# Reading an antibody interface on a bacterial hydrolase domain

A tryptophan on one of the target's strands offers its broad aromatic ring to an antibody's heavy chain. The target is an alpha/beta hydrolase fold-3 domain-containing protein from Limosilactobacillus fermentum, possibly just one domain of it, and the binder is an antibody Fv. All structures and outcomes here come from a prediction model, and real binding may differ.

Target sequence: MNSRRVIKQDVWIERPDHSNLRLAIFRAKQVATKHPATGILWLHGGGYALETAENALVYAEQLVADGRSVMVAPEYTTSALAPYPAALDDCYLALTWLRDNATRFGVNPNQLVVGGDSAGEGLTAAVCLRARDQGDVKIDW

Starting design: VH: QVQLVQSGAEVKKPGASVKVSCKAFGYISTAYIIHWVRQAPGQGLEWVGWIGIDSGDTNYAQKFQGRVTMTRDTSISTAYMELSRLRSDDTAVYYCARLLMSHQILDIWGQGTMVTVSS VL: DIQMTQSPSSVSASVGDRVTIACRASESVYKALNWYQQRPGKAPQLLIYAASKLHSGVPSRFSGSGSGTDFTLTINSLQPEDFATYYCQQDLDEPWTFGGGTKLEIK

Structure prediction before any mutation:
Amino acid sequence: MNSRRVIKQDVWIERPDHSNLRLAIFRAKQVATKHPATGILWLHGGGYALETAENALVYAEQLVADGRSVMVAPEYTTSALAPYPAALDDCYLALTWLRDNATRFGVNPNQLVVGGDSAGEGLTAAVCLRARDQGDVKIDW
Amino acid sequence: QVQLVQSGAEVKKPGASVKVSCKAFGYISTAYIIHWVRQAPGQGLEWVGWIGIDSGDTNYAQKFQGRVTMTRDTSISTAYMELSRLRSDDTAVYYCARLLMSHQILDIWGQGTMVTVSS
Amino acid sequence: DIQMTQSPSSVSASVGDRVTIACRASESVYKALNWYQQRPGKAPQLLIYAASKLHSGVPSRFSGSGSGTDFTLTINSLQPEDFATYYCQQDLDEPWTFGGGTKLEIK
């Protein structure tokens, strides 16, 4: 659902098992800037039965509406549906997709940050640790 | 190697419906997206919408909302586009194309299906 | 909707020439801009994606440039097989929209 200041767009990416992972992409509705935006991987909380990537819209209104950031929120596999590391794998896949597609959306691939709330905060830490350990994605923070 | 093969040409009268098929051959994941794009004779390209094969999710251009229905049959790797209440300005070649998800681009196109709407 | 405007609508050139084709978006599409080649009677074929990235198998004489609202497709050292119509297309926002096309005729 789009808000008055933020546009939401769905993108599907392919998991290694050939299933789809949905990414909700949030961008400023009315603002185009000359400077590349910061890319935000946003990891929703997984503690509620109805938690989805759309829950990120509240945060997107706060973080994205000025046009200086673009937010990507994966609808990652929750622990209710599959055990560790399914959620982490999904989130990391979304991060690498964001890096590889950043310039298409006006995002600087060297200005990527990861955030989240509730259970998403734990995944945030896990994603950052994997990126550090693997050295294949630079996270700016 | 992935290939999209579409159903044959159709001739319809105004007010009728047409259903075009797009069958995928080769190695394709079960979770792919097919876009539909049409081209009136001598004209440019016009995006119609897409269907996700795994989920069945669809999104249609507003111009076609209410007249187009996209469906799929995963057992035979086939996507369908049905256009109803046809009128003469629906005469076009209708293409299906695969979205390469890694790049979000239409990299493989079907051969096109000519739909002619005439009285 | 984001409107895409191409110019010129047609161009004639000789084998070996350098040809440029312009595409303008009605609002910024950043680098979400693709170029297609369509030969008579055939489906479109992707040439360039993300404004400047060459699709696999496309000859290096094709190149794309630009960002925001103004984009250019360049064909260096035109070959006989390059006779076709060329379309730009934005994929930032749905509905995805195409330019009106540029027909390249080889003298």

Residues are numbered sequentially along each chain, without an antibody numbering scheme. Those marked heavy or light belong to the binder.

At the start, heavy I33, W50 and M101 lie against that tryptophan, target W12. Light Y30 rests on target F105 and G106, while light D91 and D93 form salt bridges with target R104 and R27, respectively. Each candidate is made from the best design so far, the incumbent, and compared with it.

## 1. Light positions 30 and 31

Q: The light chain changes Y to V at position 30 and K to R at position 31. The tyrosine touches target F105 and G106, and the lysine only grazes target T103 and R104. How does the pair fare?

A: It comes out ahead in the prediction and becomes the incumbent. Light V30 contacts target V31 and F105, while light R31 lies along target T103 and R104. The backbones of light R31 and A32 hydrogen-bond to that of target R104, and heavy M101 and S102 gain backbone hydrogen bonds to target W97. A closer fit around the end of the target helix may explain the gain, but neither mutation can be credited alone.

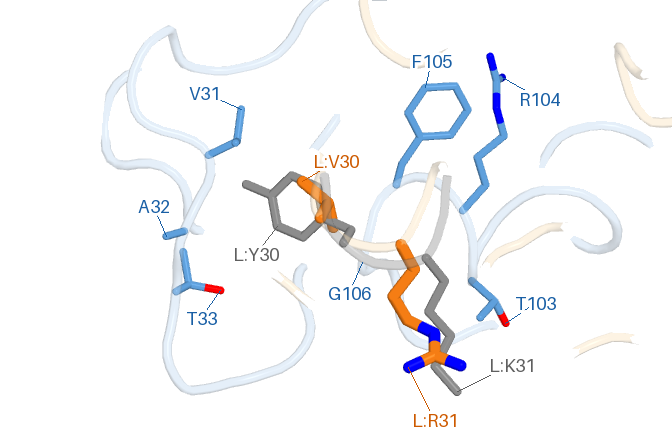
Light Y to V at position 30 and K to R at position 31 near target V31, T103, R104 and F105, with old side chains gray, new ones orange and target residues blue. Each close-up shows one of several predicted models, with close polar atoms joined by dashes; a bond that most other predictions lack is treated as absent in the text.

## 2. Light position 91

Q: Light D91 holds target R104 through a salt bridge and a backbone hydrogen bond. What follows from D to L at position 91?

A: Computed binding goes down sharply, and the incumbent stays. The model cannot place this candidate reliably, so its contacts are unknown. Leucine branches much as aspartate does but has no charge, which probably leaves the arginine without its partner.

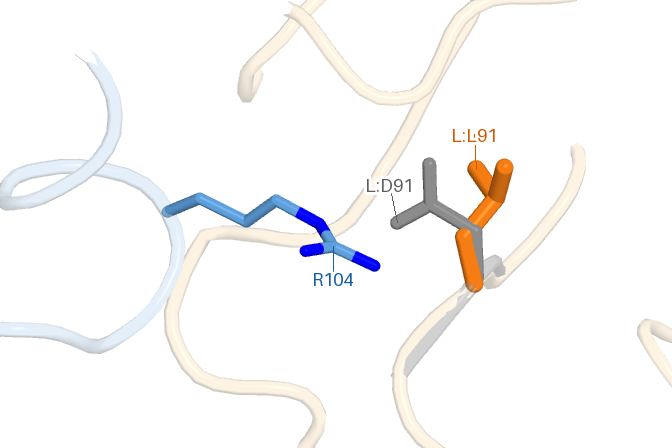
Light D to L at position 91, laid onto the earlier design's pose beside target R104.

## 3. Light position 32

Q: Light A32 sits against target R104, and their backbones share a hydrogen bond. What does A to R at position 32 do?

A: The candidate ranks far lower and is set aside. No trustworthy pose emerges. A long, positive side chain here could both crowd and repel target R104.

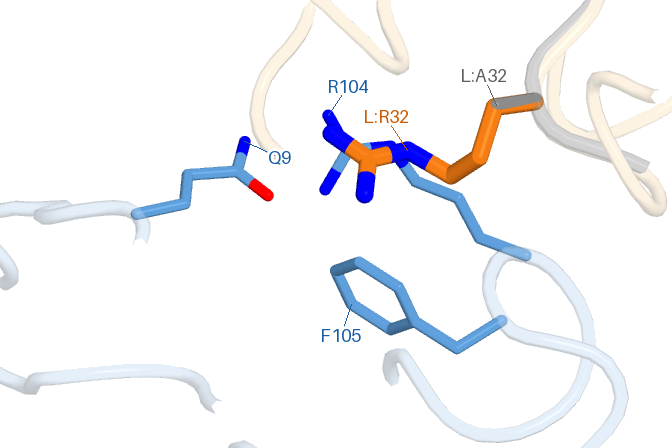
Light A to R at position 32, laid onto the earlier design's pose near target Q9, R104 and F105.

## 4. Heavy position 102 and light position 91

Q: This candidate combines heavy S to T at position 102 with light D to S at position 91. Heavy S102 makes backbone hydrogen bonds to target W97 and N101, and light D91 pairs with target R104. Where does it rank?

A: It falls far behind in the prediction, and neither mutation is kept. The complex is too uncertain to inspect. Loss of the salt bridge is a plausible cause, given candidate 2, but the effect of threonine's extra methyl group cannot be separated from it.

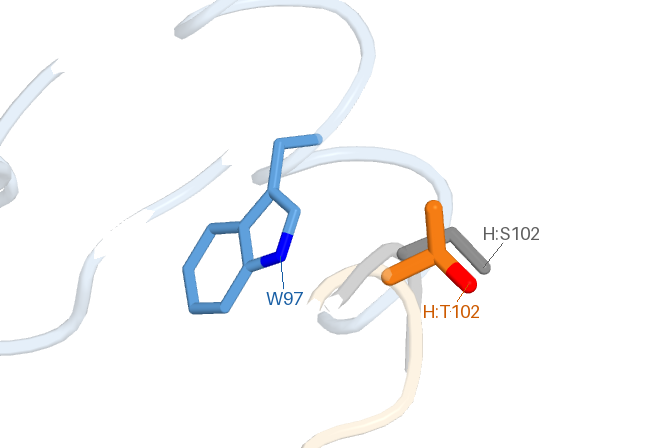
Heavy S to T at position 102, shown with target W97.

## 5. Light position 91

Q: Light D91 offers a carboxylate to target R104. How does D to E at position 91, which keeps that charge, compare?

A: It is a much poorer predicted binder, so aspartate stays. The model finds no dependable arrangement. Glutamate is one methylene longer, and together with the leucine result this suggests that the site needs both a negative charge and a short reach.

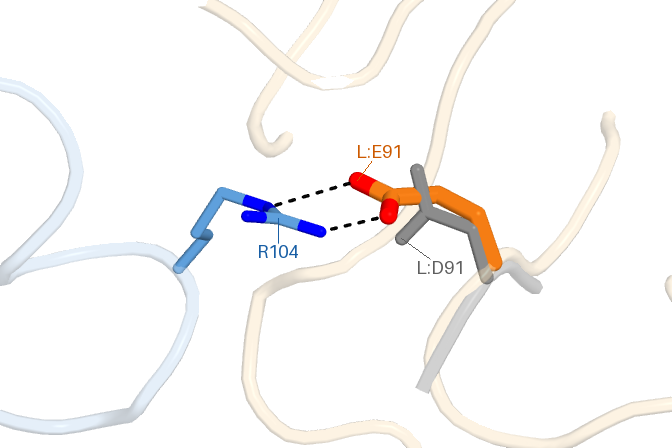
Light D to E at position 91, beside target R104.

## 6. Light position 92

Q: Light L92 leans on target R27 and F105 and makes backbone hydrogen bonds to target Q9 and R27. What is the effect of L to I at position 92?

A: The mutation is predicted to be harmful, and leucine is retained. Light I92 keeps the contacts with target R27 and F105 but lacks the bond to target Q9. Isoleucine branches closer to the backbone and may shift the loop unfavorably.

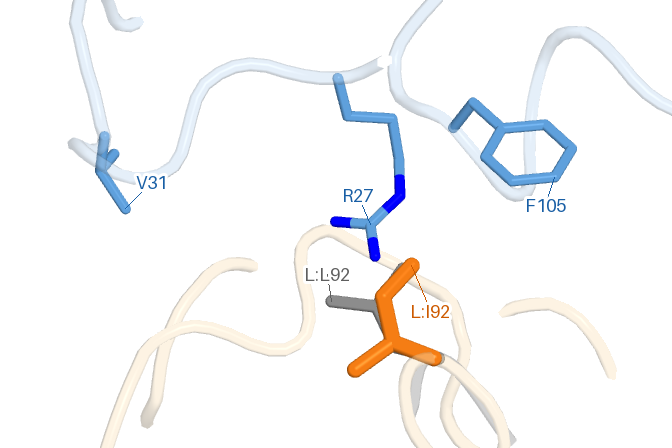
Light L to I at position 92, with target R27, V31 and F105.

## 7. Heavy position 31

Q: Heavy A31 touches target S19. What happens with A to Y at position 31?

A: Computed binding goes down, leaving the incumbent in place. Heavy Y31 spreads across target H18, S19 and N20, and light K53 gains contact with target T103. These added contacts do not explain the drop, though covering a polar patch with a large ring may carry a cost.

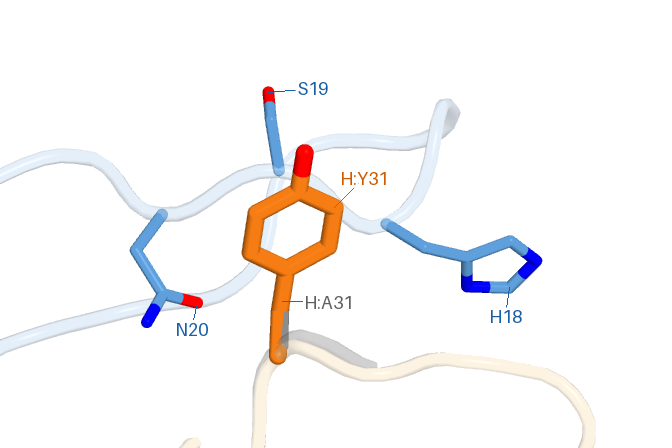
Heavy A to Y at position 31, next to target H18, S19 and N20.

## 8. Light position 30

Q: Light V30 rests against target V31 and F105. How does V to I at position 30 fare?

A: This candidate ranks higher and takes over as the incumbent. Light I30 touches the same residues, and its extra carbon may fill that hydrophobic patch more fully. Elsewhere, heavy A31 gains a backbone hydrogen bond to target N20, while those from light A32 to target R104 and light L92 to target R27 disappear, so the cause may not be purely local.

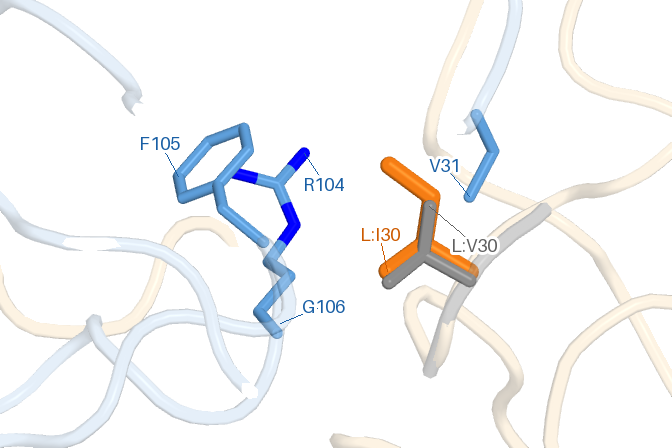
Light V to I at position 30, near target V31, R104, F105 and G106.

## 9. Heavy position 104

Q: Heavy Q104 lies against target V11 and W97 and hydrogen-bonds to the backbone of target W12. What comes of Q to P at position 104?

A: The prediction puts it far behind the incumbent, which stays. Its placement on the target is unresolved. Proline has no side-chain amide to bond with the strand, and its ring may also distort the heavy CDR3 loop.

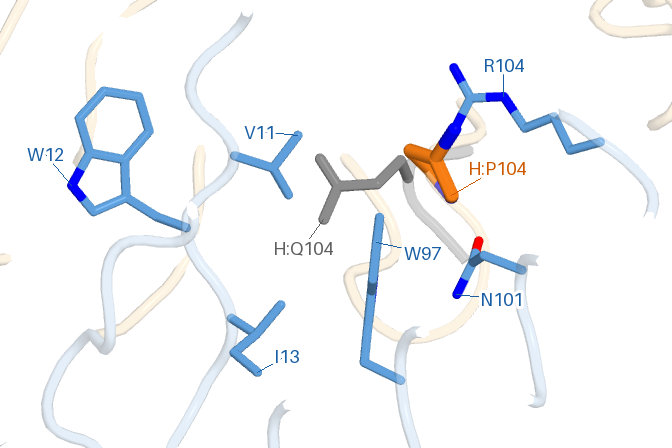
Heavy Q to P at position 104, with target V11, W12 and W97.

## 10. Heavy position 104

Q: The same heavy glutamine, in contact with target V11, W12 and W97, now changes Q to W at position 104. What is the result?

A: Computed binding drops steeply, and glutamine remains. There is no reliable structure to read. Tryptophan may be too bulky, and the results for it and proline both fit a need for a slender side chain that can hydrogen-bond to the target backbone.

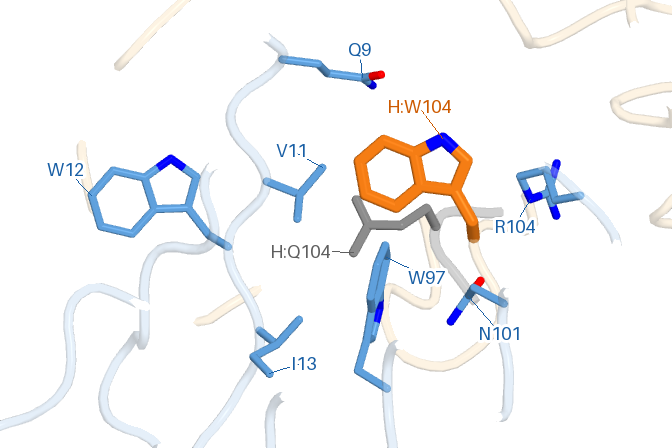
Heavy Q to W at position 104, among target V11, W12, W97 and N101.

## 11. Light position 30

Q: Light I30 contacts target V31 and F105. Where does I to D at position 30 land?

A: It ranks far lower, so isoleucine is kept. The model settles on no convincing complex. Aspartate would put a charge against nonpolar side chains, probably giving up both hydrophobic packing and favorable contact with water.

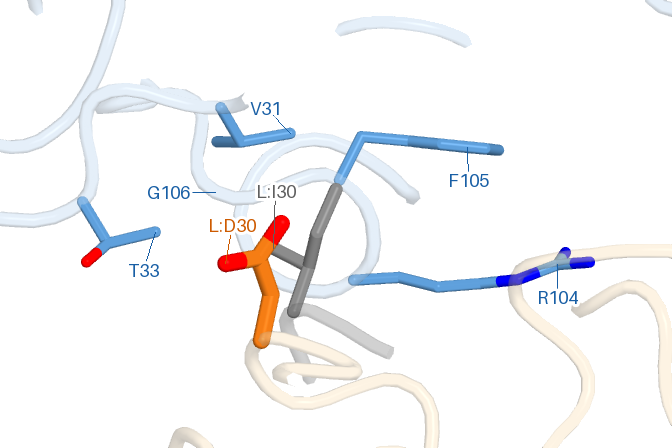
Light I to D at position 30, near target V31, F105 and G106.

## 12. Heavy position 52

Q: Heavy G52 has no consistent contact with the target. What does G to L at position 52 bring?

A: The mutation is predicted to be helpful and is carried forward in a new incumbent. Heavy L52 reaches target W12, joining heavy I33, W50 and M101. Heavy A31 also gains contact with target E14 and loses its backbone hydrogen bond to target N20. The likely benefit is fuller nonpolar cover for the tryptophan ring.

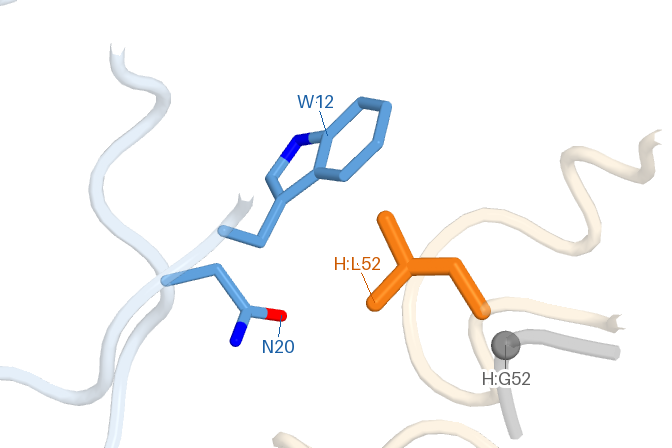
Heavy G to L at position 52, with target W12 and N20.

## 13. Heavy position 54

Q: Heavy D54 only brushes target N20. How does D to S at position 54 compare?

A: It is predicted to be harmless, ranking about level, and the incumbent keeps its aspartate. Heavy S54 forms a hydrogen bond to target N20. That bond may simply replace one with water, for little net gain.

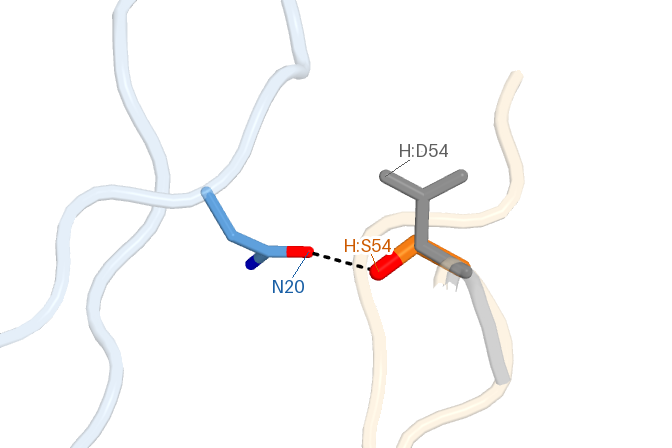
Heavy D to S at position 54, beside target N20.

## 14. Heavy position 33 and light position 32

Q: Heavy I to F at position 33 comes with light A to Y at position 32. The isoleucine lies on target W12, and the alanine now just skims target R104. How does this candidate do?

A: It is a far poorer predicted binder, and both mutations are dropped. Its pose is too doubtful to assign contacts. Either ring could overfill its space, and the result does not show which is responsible.

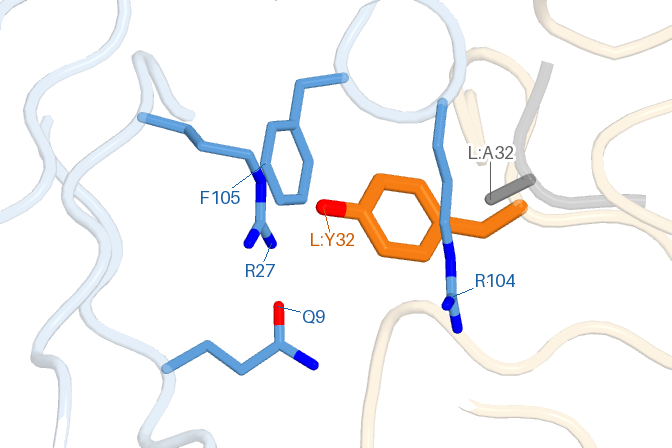
Light A to Y at position 32, near target Q9, R27, R104 and F105.

## The overall best design

Candidate 12 is the best of the series and ranks far above the start in the prediction. It carries light Y to I at position 30, light K to R at position 31 and heavy G to L at position 52.

Final design: VH: QVQLVQSGAEVKKPGASVKVSCKAFGYISTAYIIHWVRQAPGQGLEWVGWILIDSGDTNYAQKFQGRVTMTRDTSISTAYMELSRLRSDDTAVYYCARLLMSHQILDIWGQGTMVTVSS VL: DIQMTQSPSSVSASVGDRVTIACRASESVIRALNWYQQRPGKAPQLLIYAASKLHSGVPSRFSGSGSGTDFTLTINSLQPEDFATYYCQQDLDEPWTFGGGTKLEIK

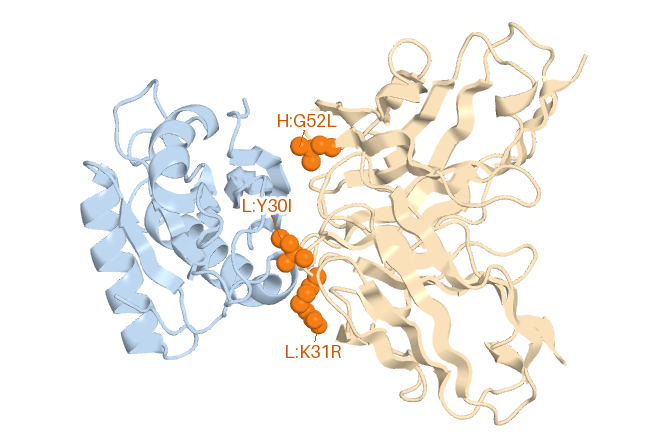
The whole final complex, with the target pale blue, the binder pale orange and the side chains that differ from the start as orange spheres.

## What this target wants from a binder

The predictions favor a short acidic side chain at light 91, facing target R104. Nearby, they favor keeping alanine at light 32 and leucine at light 92. Arginine at light 31 lies along target T103 and R104 in the best design, though it is never tested alone, and light D93 keeps its salt bridge to target R27 without being varied.

Branched nonpolar side chains are favored at the hydrophobic patches: isoleucine at light 30 against target V31 and F105, and leucine at heavy 52 alongside heavy I33, W50 and M101 around target W12. At heavy 104, the preference is for glutamine, whose amide reaches the target backbone.

The predictions argue against removing or extending the acid at light 91, placing bulk at light 32, putting an acid at light 30, or using proline or tryptophan at heavy 104. Extra contact is not enough by itself: tyrosine at heavy 31 lowers computed binding, and a new hydrogen bond from heavy 54 leaves it about unchanged.